Substitutions in a minibinder against an apicomplexan BolA-like protein

The target was a BolA-like protein from Apicomplexa.

Target sequence: MVRAVVEEKIRSALSPTILKLIDKSGGCGAAFDAVIVSSLFEGKSLLDRHRLVNSALSEEMDKIHAFSMKCHTPKEWEEKNKNE

Starting minibinder sequence: SLKELAKRKLVRKLRKIYKKELKKLYKKLGVAKYANFFIANMSAFEEPGELKAFVNYAKEMAIKKAIEKAKANQ

Structure prediction before any mutation:
Amino acid sequence: MVRAVVEEKIRSALSPTILKLIDKSGGCGAAFDAVIVSSLFEGKSLLDRHRLVNSALSEEMDKIHAFSMKCHTPKEWEEKNKNE
Amino acid sequence: SLKELAKRKLVRKLRKIYKKELKKLYKKLGVAKYANFFIANMSAFEEPGELKAFVNYAKEMAIKKAIEKAKANQ
């Protein structure tokens, strides 16, 4: 329930080309690991990327104890995957 | 290098200090339930300047949540 809302909010706000969202709390929606790849991160500092994601989840914050995220542009993601 | 090691030790010390400051602030403002959401992300910020900027942002969010709480209780 919380996971589905979180996924919908991130997709709506960030239009990610890749979204990997893992509930680390056994399905309770209390802790997540996320990989978010979005062109909306282009030109943004790490802090500004976090601000953008957190703004999308403002209504869910009181249900989430931890939201760990990795925020990449599509170009950064492609470069990461080319380096073996 | 010795410079890189010293920086990492400084950043780890700063995270401990800022974590205590943020917990205290969130508790003082009656919004403790939001504190860990922001504290859990401190490890992503490995440069002293980036970490400070994130902590300032987290302080802004504590105030914002406190204002929202106050308005909801009207």

All structures and binding effects described here were computed rather than measured, so each should be read as a prediction.

1. F to T at position 38, in helix 2 of the binder, was predicted to weaken binding relative to the starting design. F38 had rested against target M61, whereas threonine made no lasting contact with the target. Binder F37 picked up a contact with target L57, but this apparently did not make up for removing a large nonpolar ring from the methionine. The starting design was kept.

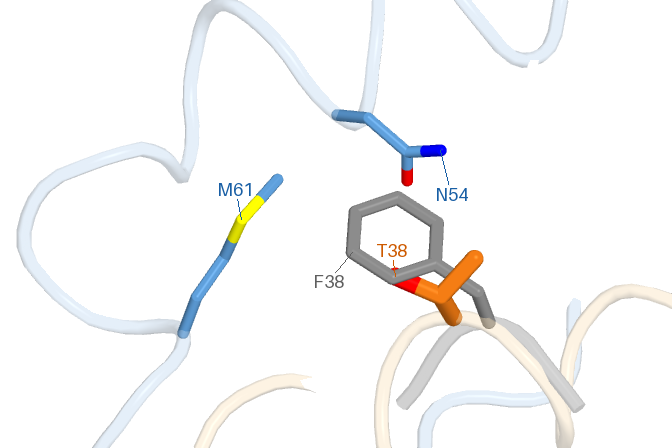
F to T at binder position 38, with the old side chain in gray, the new one in orange, and target N54 and M61 in blue. The close-ups each come from a single predicted structure, whose polar contacts are dashed; the text follows the consensus of the predictions, so the two can differ.

2. E to T at position 60, in helix 3, had little predicted consequence for complex formation. E60 had formed a salt bridge with target R51, and the shorter, neutral threonine had no steady partner on the target. The charge pair probably contributed little overall, as often happens where water competes for both charges. The substitution was not carried forward.

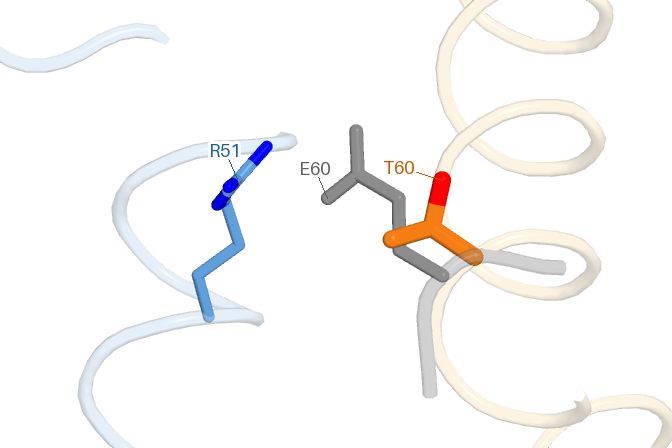
E to T at binder position 60, shown with target R51.

3. The modeled effect of A to S at position 40, in helix 2, was improved target engagement. Serine preserved alanine's contact with target A66 and added a hydrogen bond to the backbone of target F67, in a strand. Elsewhere, binder N41 gained a hydrogen bond to target N54, while binder F37 lost its backbone hydrogen bond with target H65. A small hydroxyl-bearing side chain seemed well suited to the strand's polar backbone. This mutant became the best design so far.

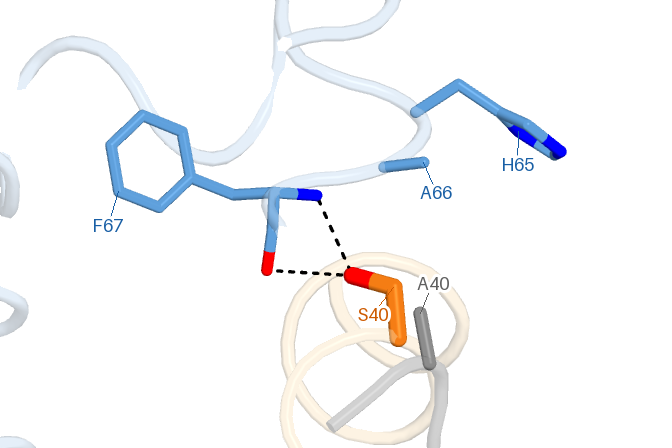
A to S at binder position 40, shown with target H65, A66 and F67.

4. When F to Y at position 37 was introduced into helix 2, the complex was predicted to be tighter. Tyrosine kept the ring's contacts with target N54, M61, I64 and F67 and added a hydrogen bond to N54. Its backbone hydrogen bond with target H65 returned, and binder N36 also bonded to the H65 backbone. Tyrosine probably suited this site by offering a ring to the nonpolar residues and a hydroxyl to the asparagine beside them. The best design so far now carried S40 and Y37.

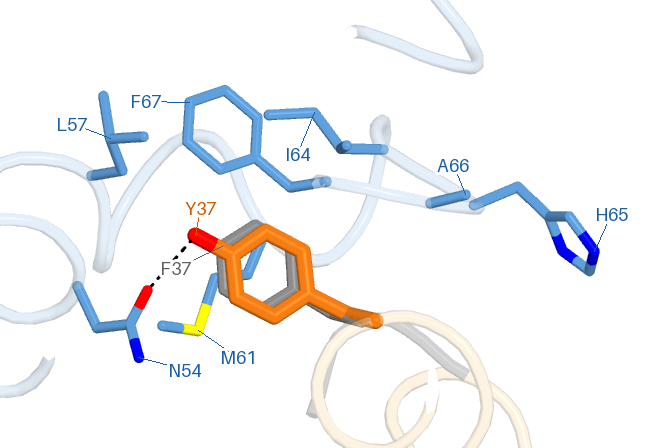
F to Y at binder position 37, shown with target N54, L57, M61, I64, H65, A66 and F67.

5. For F to L at position 54, in helix 3, the computed call was no real difference from the best design so far. F54 had leaned on target L47, which the new leucine only grazed. Close contact between these positions therefore seemed dispensable, at least while the binder side chain remained bulky and nonpolar. F54 was retained.

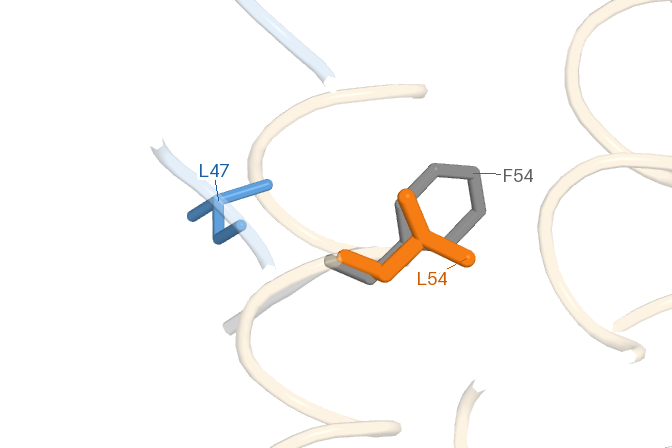
F to L at binder position 54, shown with target L47.

6. The prediction was that S to T at position 40 left binding about unchanged. Like serine, threonine sat against target A66 and hydrogen bonded to the backbone of target F67. Binder N41 also gained a backbone-to-backbone hydrogen bond with F67. The shared hydroxyl was probably the useful feature, with the extra methyl group tolerated but bringing no clear benefit. S40 stayed.

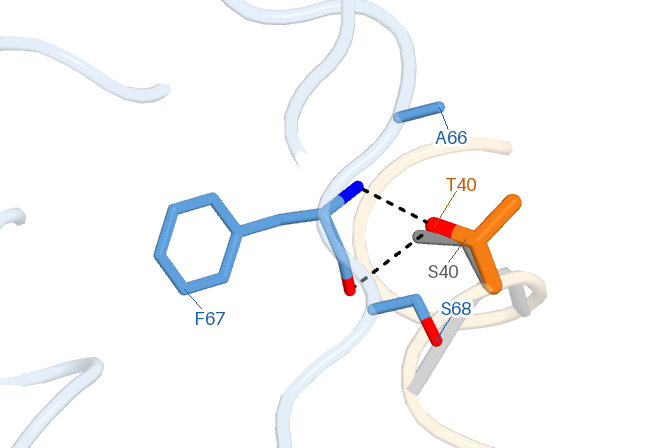
S to T at binder position 40, shown with target A66, F67 and S68.

7. For F to S at position 54, the predicted consequence for complex formation was a loss. Serine had only marginal contact with target L47, but the same had been true of the tolerated leucine, so the contacts did not explain the difference. One possibility was that helix 3 needed a bulky residue here to support the binder's own fold. The mutant was set aside.

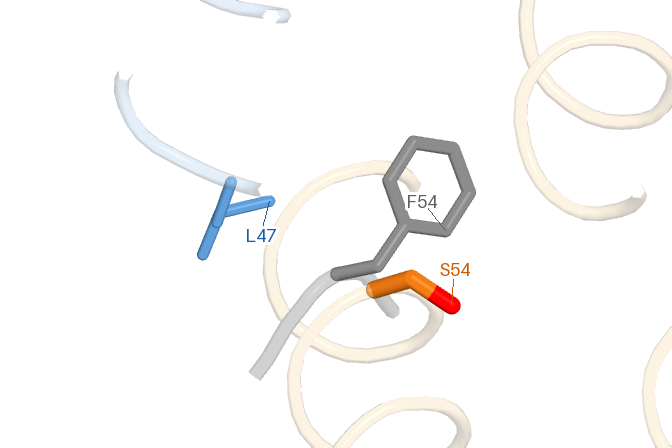
F to S at binder position 54, shown with target L47.

8. A to G at position 53, in helix 3, reduced modeled target engagement relative to the best design so far. Both residues only brushed target L47, and no change in contacts accounted for the result. Glycine makes a backbone more flexible and favors helices much less than alanine does, so a less stable helix was a plausible cause. A53 was kept.

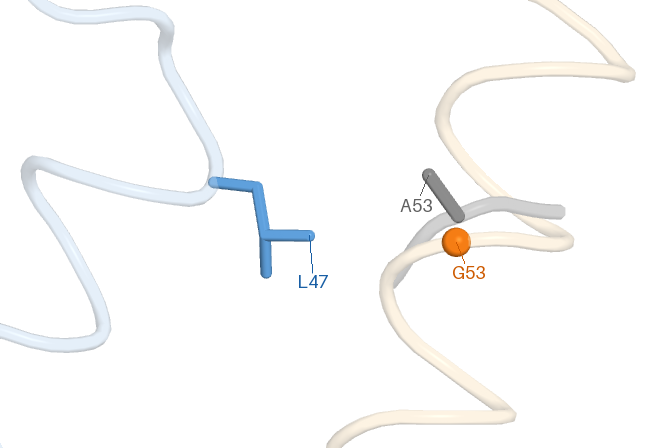
A to G at binder position 53, shown with target L47.

9. When F to L at position 45 was introduced into the loop between helices 2 and 3, the predicted complex was weaker. The phenylalanine had spanned L46, L47 and H50 on a target helix, whereas leucine reached only L46. A new hydrogen bond from the backbone of binder N41 to target H50 apparently did not compensate. This patch seemed to need the breadth of a ring as well as nonpolar character, and F45 remained.

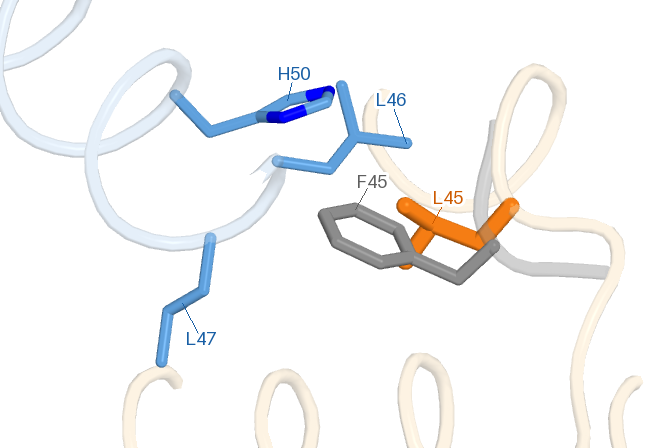
F to L at binder position 45, shown with target L46, L47 and H50.

10. For Y to L at position 37, the computed call was worse. Leucine kept target M61, I64 and the backbone bond with H65, and it settled against H65 and A66, but it lost N54 and F67. Binder N36 also lost its hydrogen bonds to target H65, and binder F38 lost its contact with target M61. New hydrogen bonds linked binder Y34 to target D62 and binder N41 to the backbone of target M69, while the binder's own M61 met target M61. These scattered gains seemed unable to replace the tyrosine's reach, and Y37 was kept.

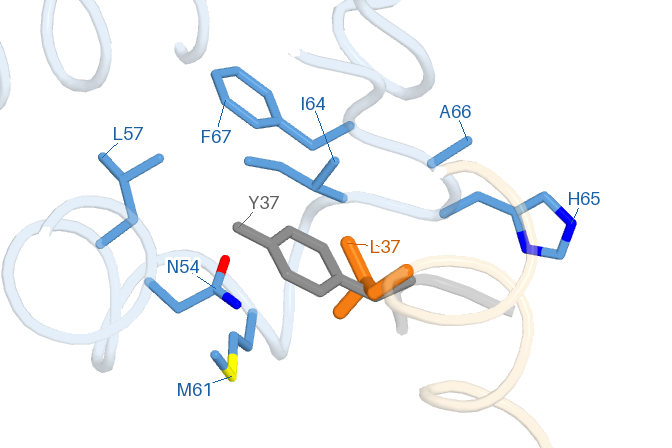
Y to L at binder position 37, shown with target N54, L57, M61, I64, H65, A66 and F67.

11. S to M at position 40 was predicted to weaken binding. Methionine still touched target A66 but, lacking a hydroxyl, gave up the hydrogen bond to the backbone of target F67. Hydrogen bonds did appear from binder N41 to target H50 and from binder K65 to the backbone and side chain of target S58. Read alongside alanine, serine and threonine, the result pointed to the value of the F67 bond, although methionine's bulk may also have mattered. S40 was retained.

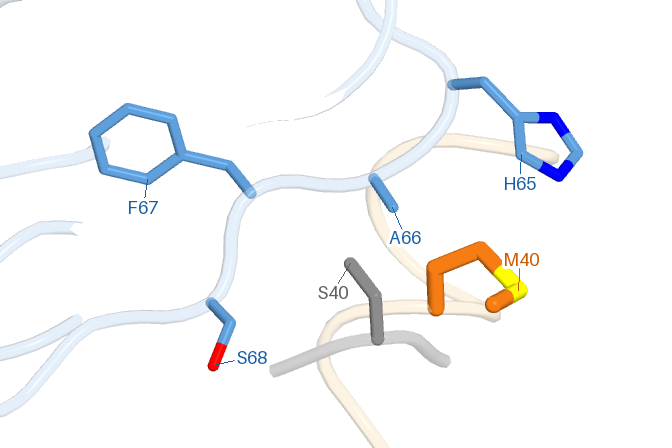
S to M at binder position 40, shown with target H65, A66, F67 and S68.

12. E to Q at position 50, in helix 3, made no appreciable difference to predicted complex formation. Glutamate and glutamine each had only glancing contact with target L46. Because the substitution removed a charge while nearly preserving shape, it suggested that the charge mattered little at this edge of the interface. It was not adopted.

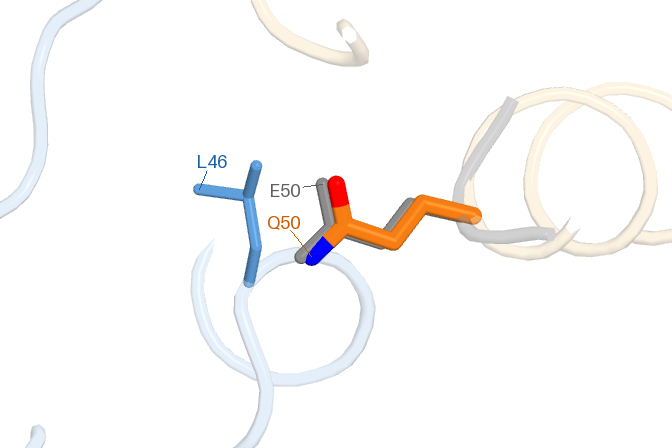
E to Q at binder position 50, shown with target L46.

13. With F to Y at position 54, modeled target engagement was comparable to that of the best design so far. Tyrosine only skimmed target L47, where phenylalanine had made firmer contact. Leucine, serine and tyrosine had all loosened this contact, yet only serine fared worse, which supported the idea that side-chain bulk counted for more than touching L47. F54 stayed.

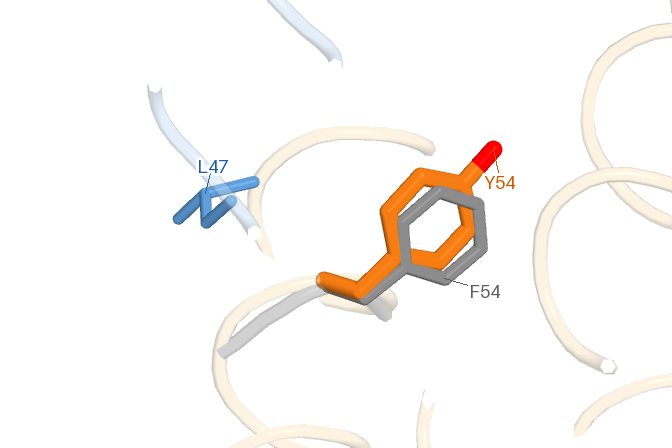
F to Y at binder position 54, shown with target L47.

14. When F to V at position 45 was introduced, the complex was computed to be weaker. Like leucine, valine held on to target L46 but lost L47 and H50. Binder F54 gained a contact with target H50 without rescuing the mutant. The similar behavior of the two smaller aliphatic residues strengthened the case for a broad aromatic side chain in this loop, and F45 was kept.

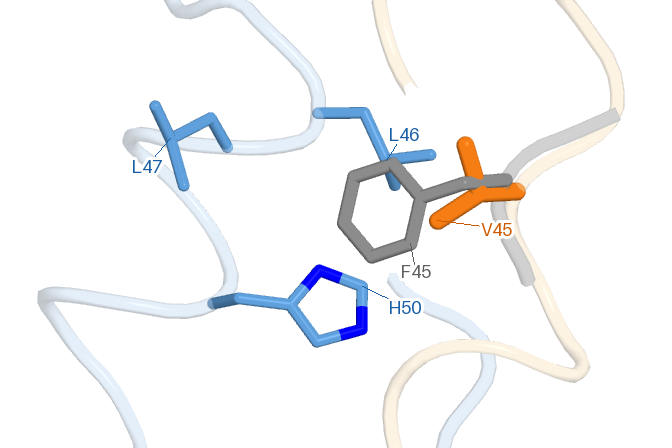
F to V at binder position 45, shown with target L46, L47 and H50.

15. For A to V at position 53, the predicted call was about the same. Valine pressed against target L47, which alanine had scarcely reached, but binder F54 lost its own contact with that leucine. The neighboring binder residues appeared to trade roles with no net benefit. Position 53 thus tolerated a somewhat larger side chain better than it had tolerated glycine. Alanine remained in place.

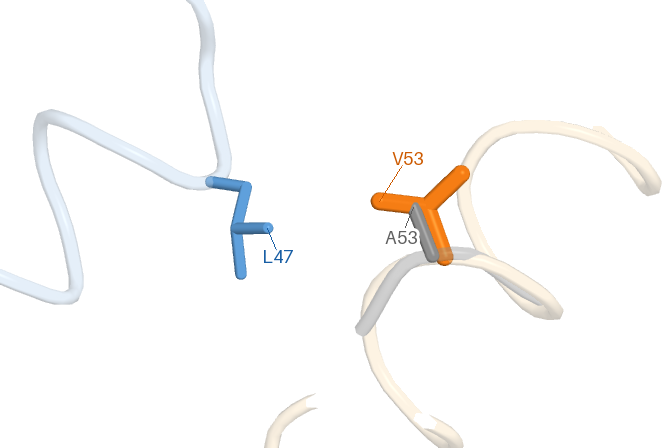
A to V at binder position 53, shown with target L47.

16. The prediction was that S to P at position 43, near the end of helix 2, weakened binding. Serine had only grazed target S68, whereas proline lay against target L46 and H50. Binder F45 lost its contacts with target L47 and H50, and binder N41 exchanged its packing against H50 for backbone and side-chain hydrogen bonds to it. Proline's rigid ring may have reshaped the end of the helix and displaced F45. The mutant was dropped.

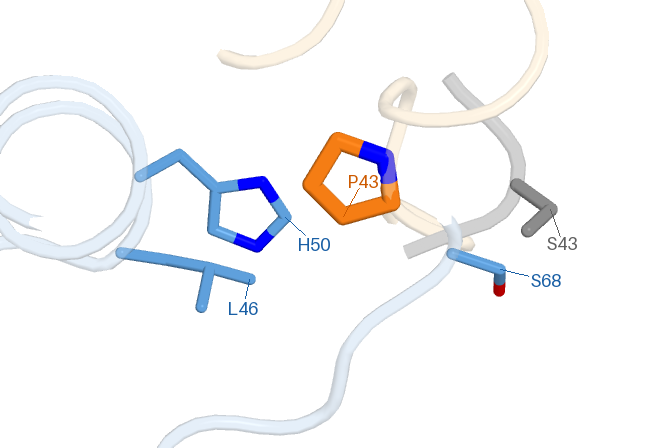
S to P at binder position 43, shown with target L46, H50 and S68.

17. S to N at position 43 had little predicted consequence for complex formation. Asparagine made no persistent contact with the target, so serine's slight touch on target S68 seemed unimportant. This suggested that proline's penalty had come from disturbing its surroundings more than from removing serine. S43 was retained.

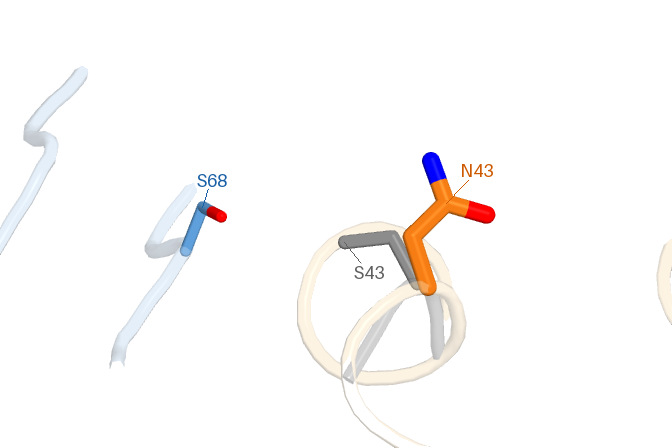
S to N at binder position 43, shown with target S68.

The best design overall was mutant 4, which combined A to S at position 40 with F to Y at position 37. In the predictions it ranked far above the starting design, and its interface was modeled with confidence.

Final minibinder sequence: SLKELAKRKLVRKLRKIYKKELKKLYKKLGVAKYANYFISNMSAFEEPGELKAFVNYAKEMAIKKAIEKAKANQ

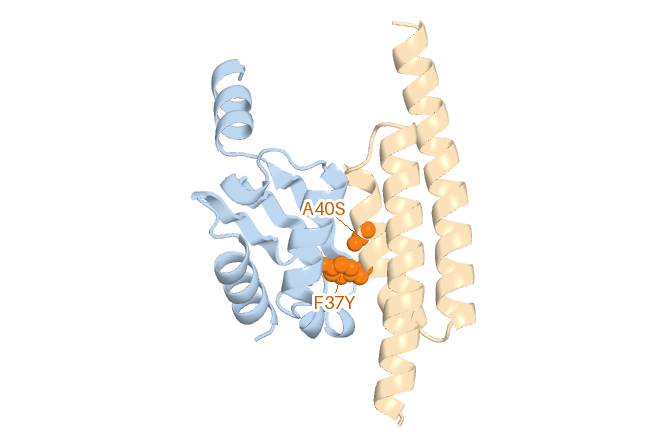
The whole final complex, with the target in pale blue, the binder in pale orange, and the substituted side chains Y37 and S40 as orange spheres.

The predictions favored a binder whose helix 2 combined aromatic packing with hydrogen bonds to the target backbone. Position 37 did best as tyrosine, lying against target M61, I64 and F67 while bonding to N54. Position 40 called for a small hydroxyl-bearing residue, serine or threonine, to reach the backbone of target F67. Phenylalanine was preferred at position 38, against target M61, and at position 45, across target L46, L47 and H50. Binder K33, Y34, N36, N41 and Y57 also lined the interface, but their preferences went untested.

There was more freedom at binder positions 43, 50, 53 and 60, each of which accepted a substitution, and at position 54 as long as it stayed bulky. The changes the predictions disfavored were smaller, nonaromatic residues at 37, 38 or 45, methionine at 40, proline at 43, glycine at 53 and serine at 54.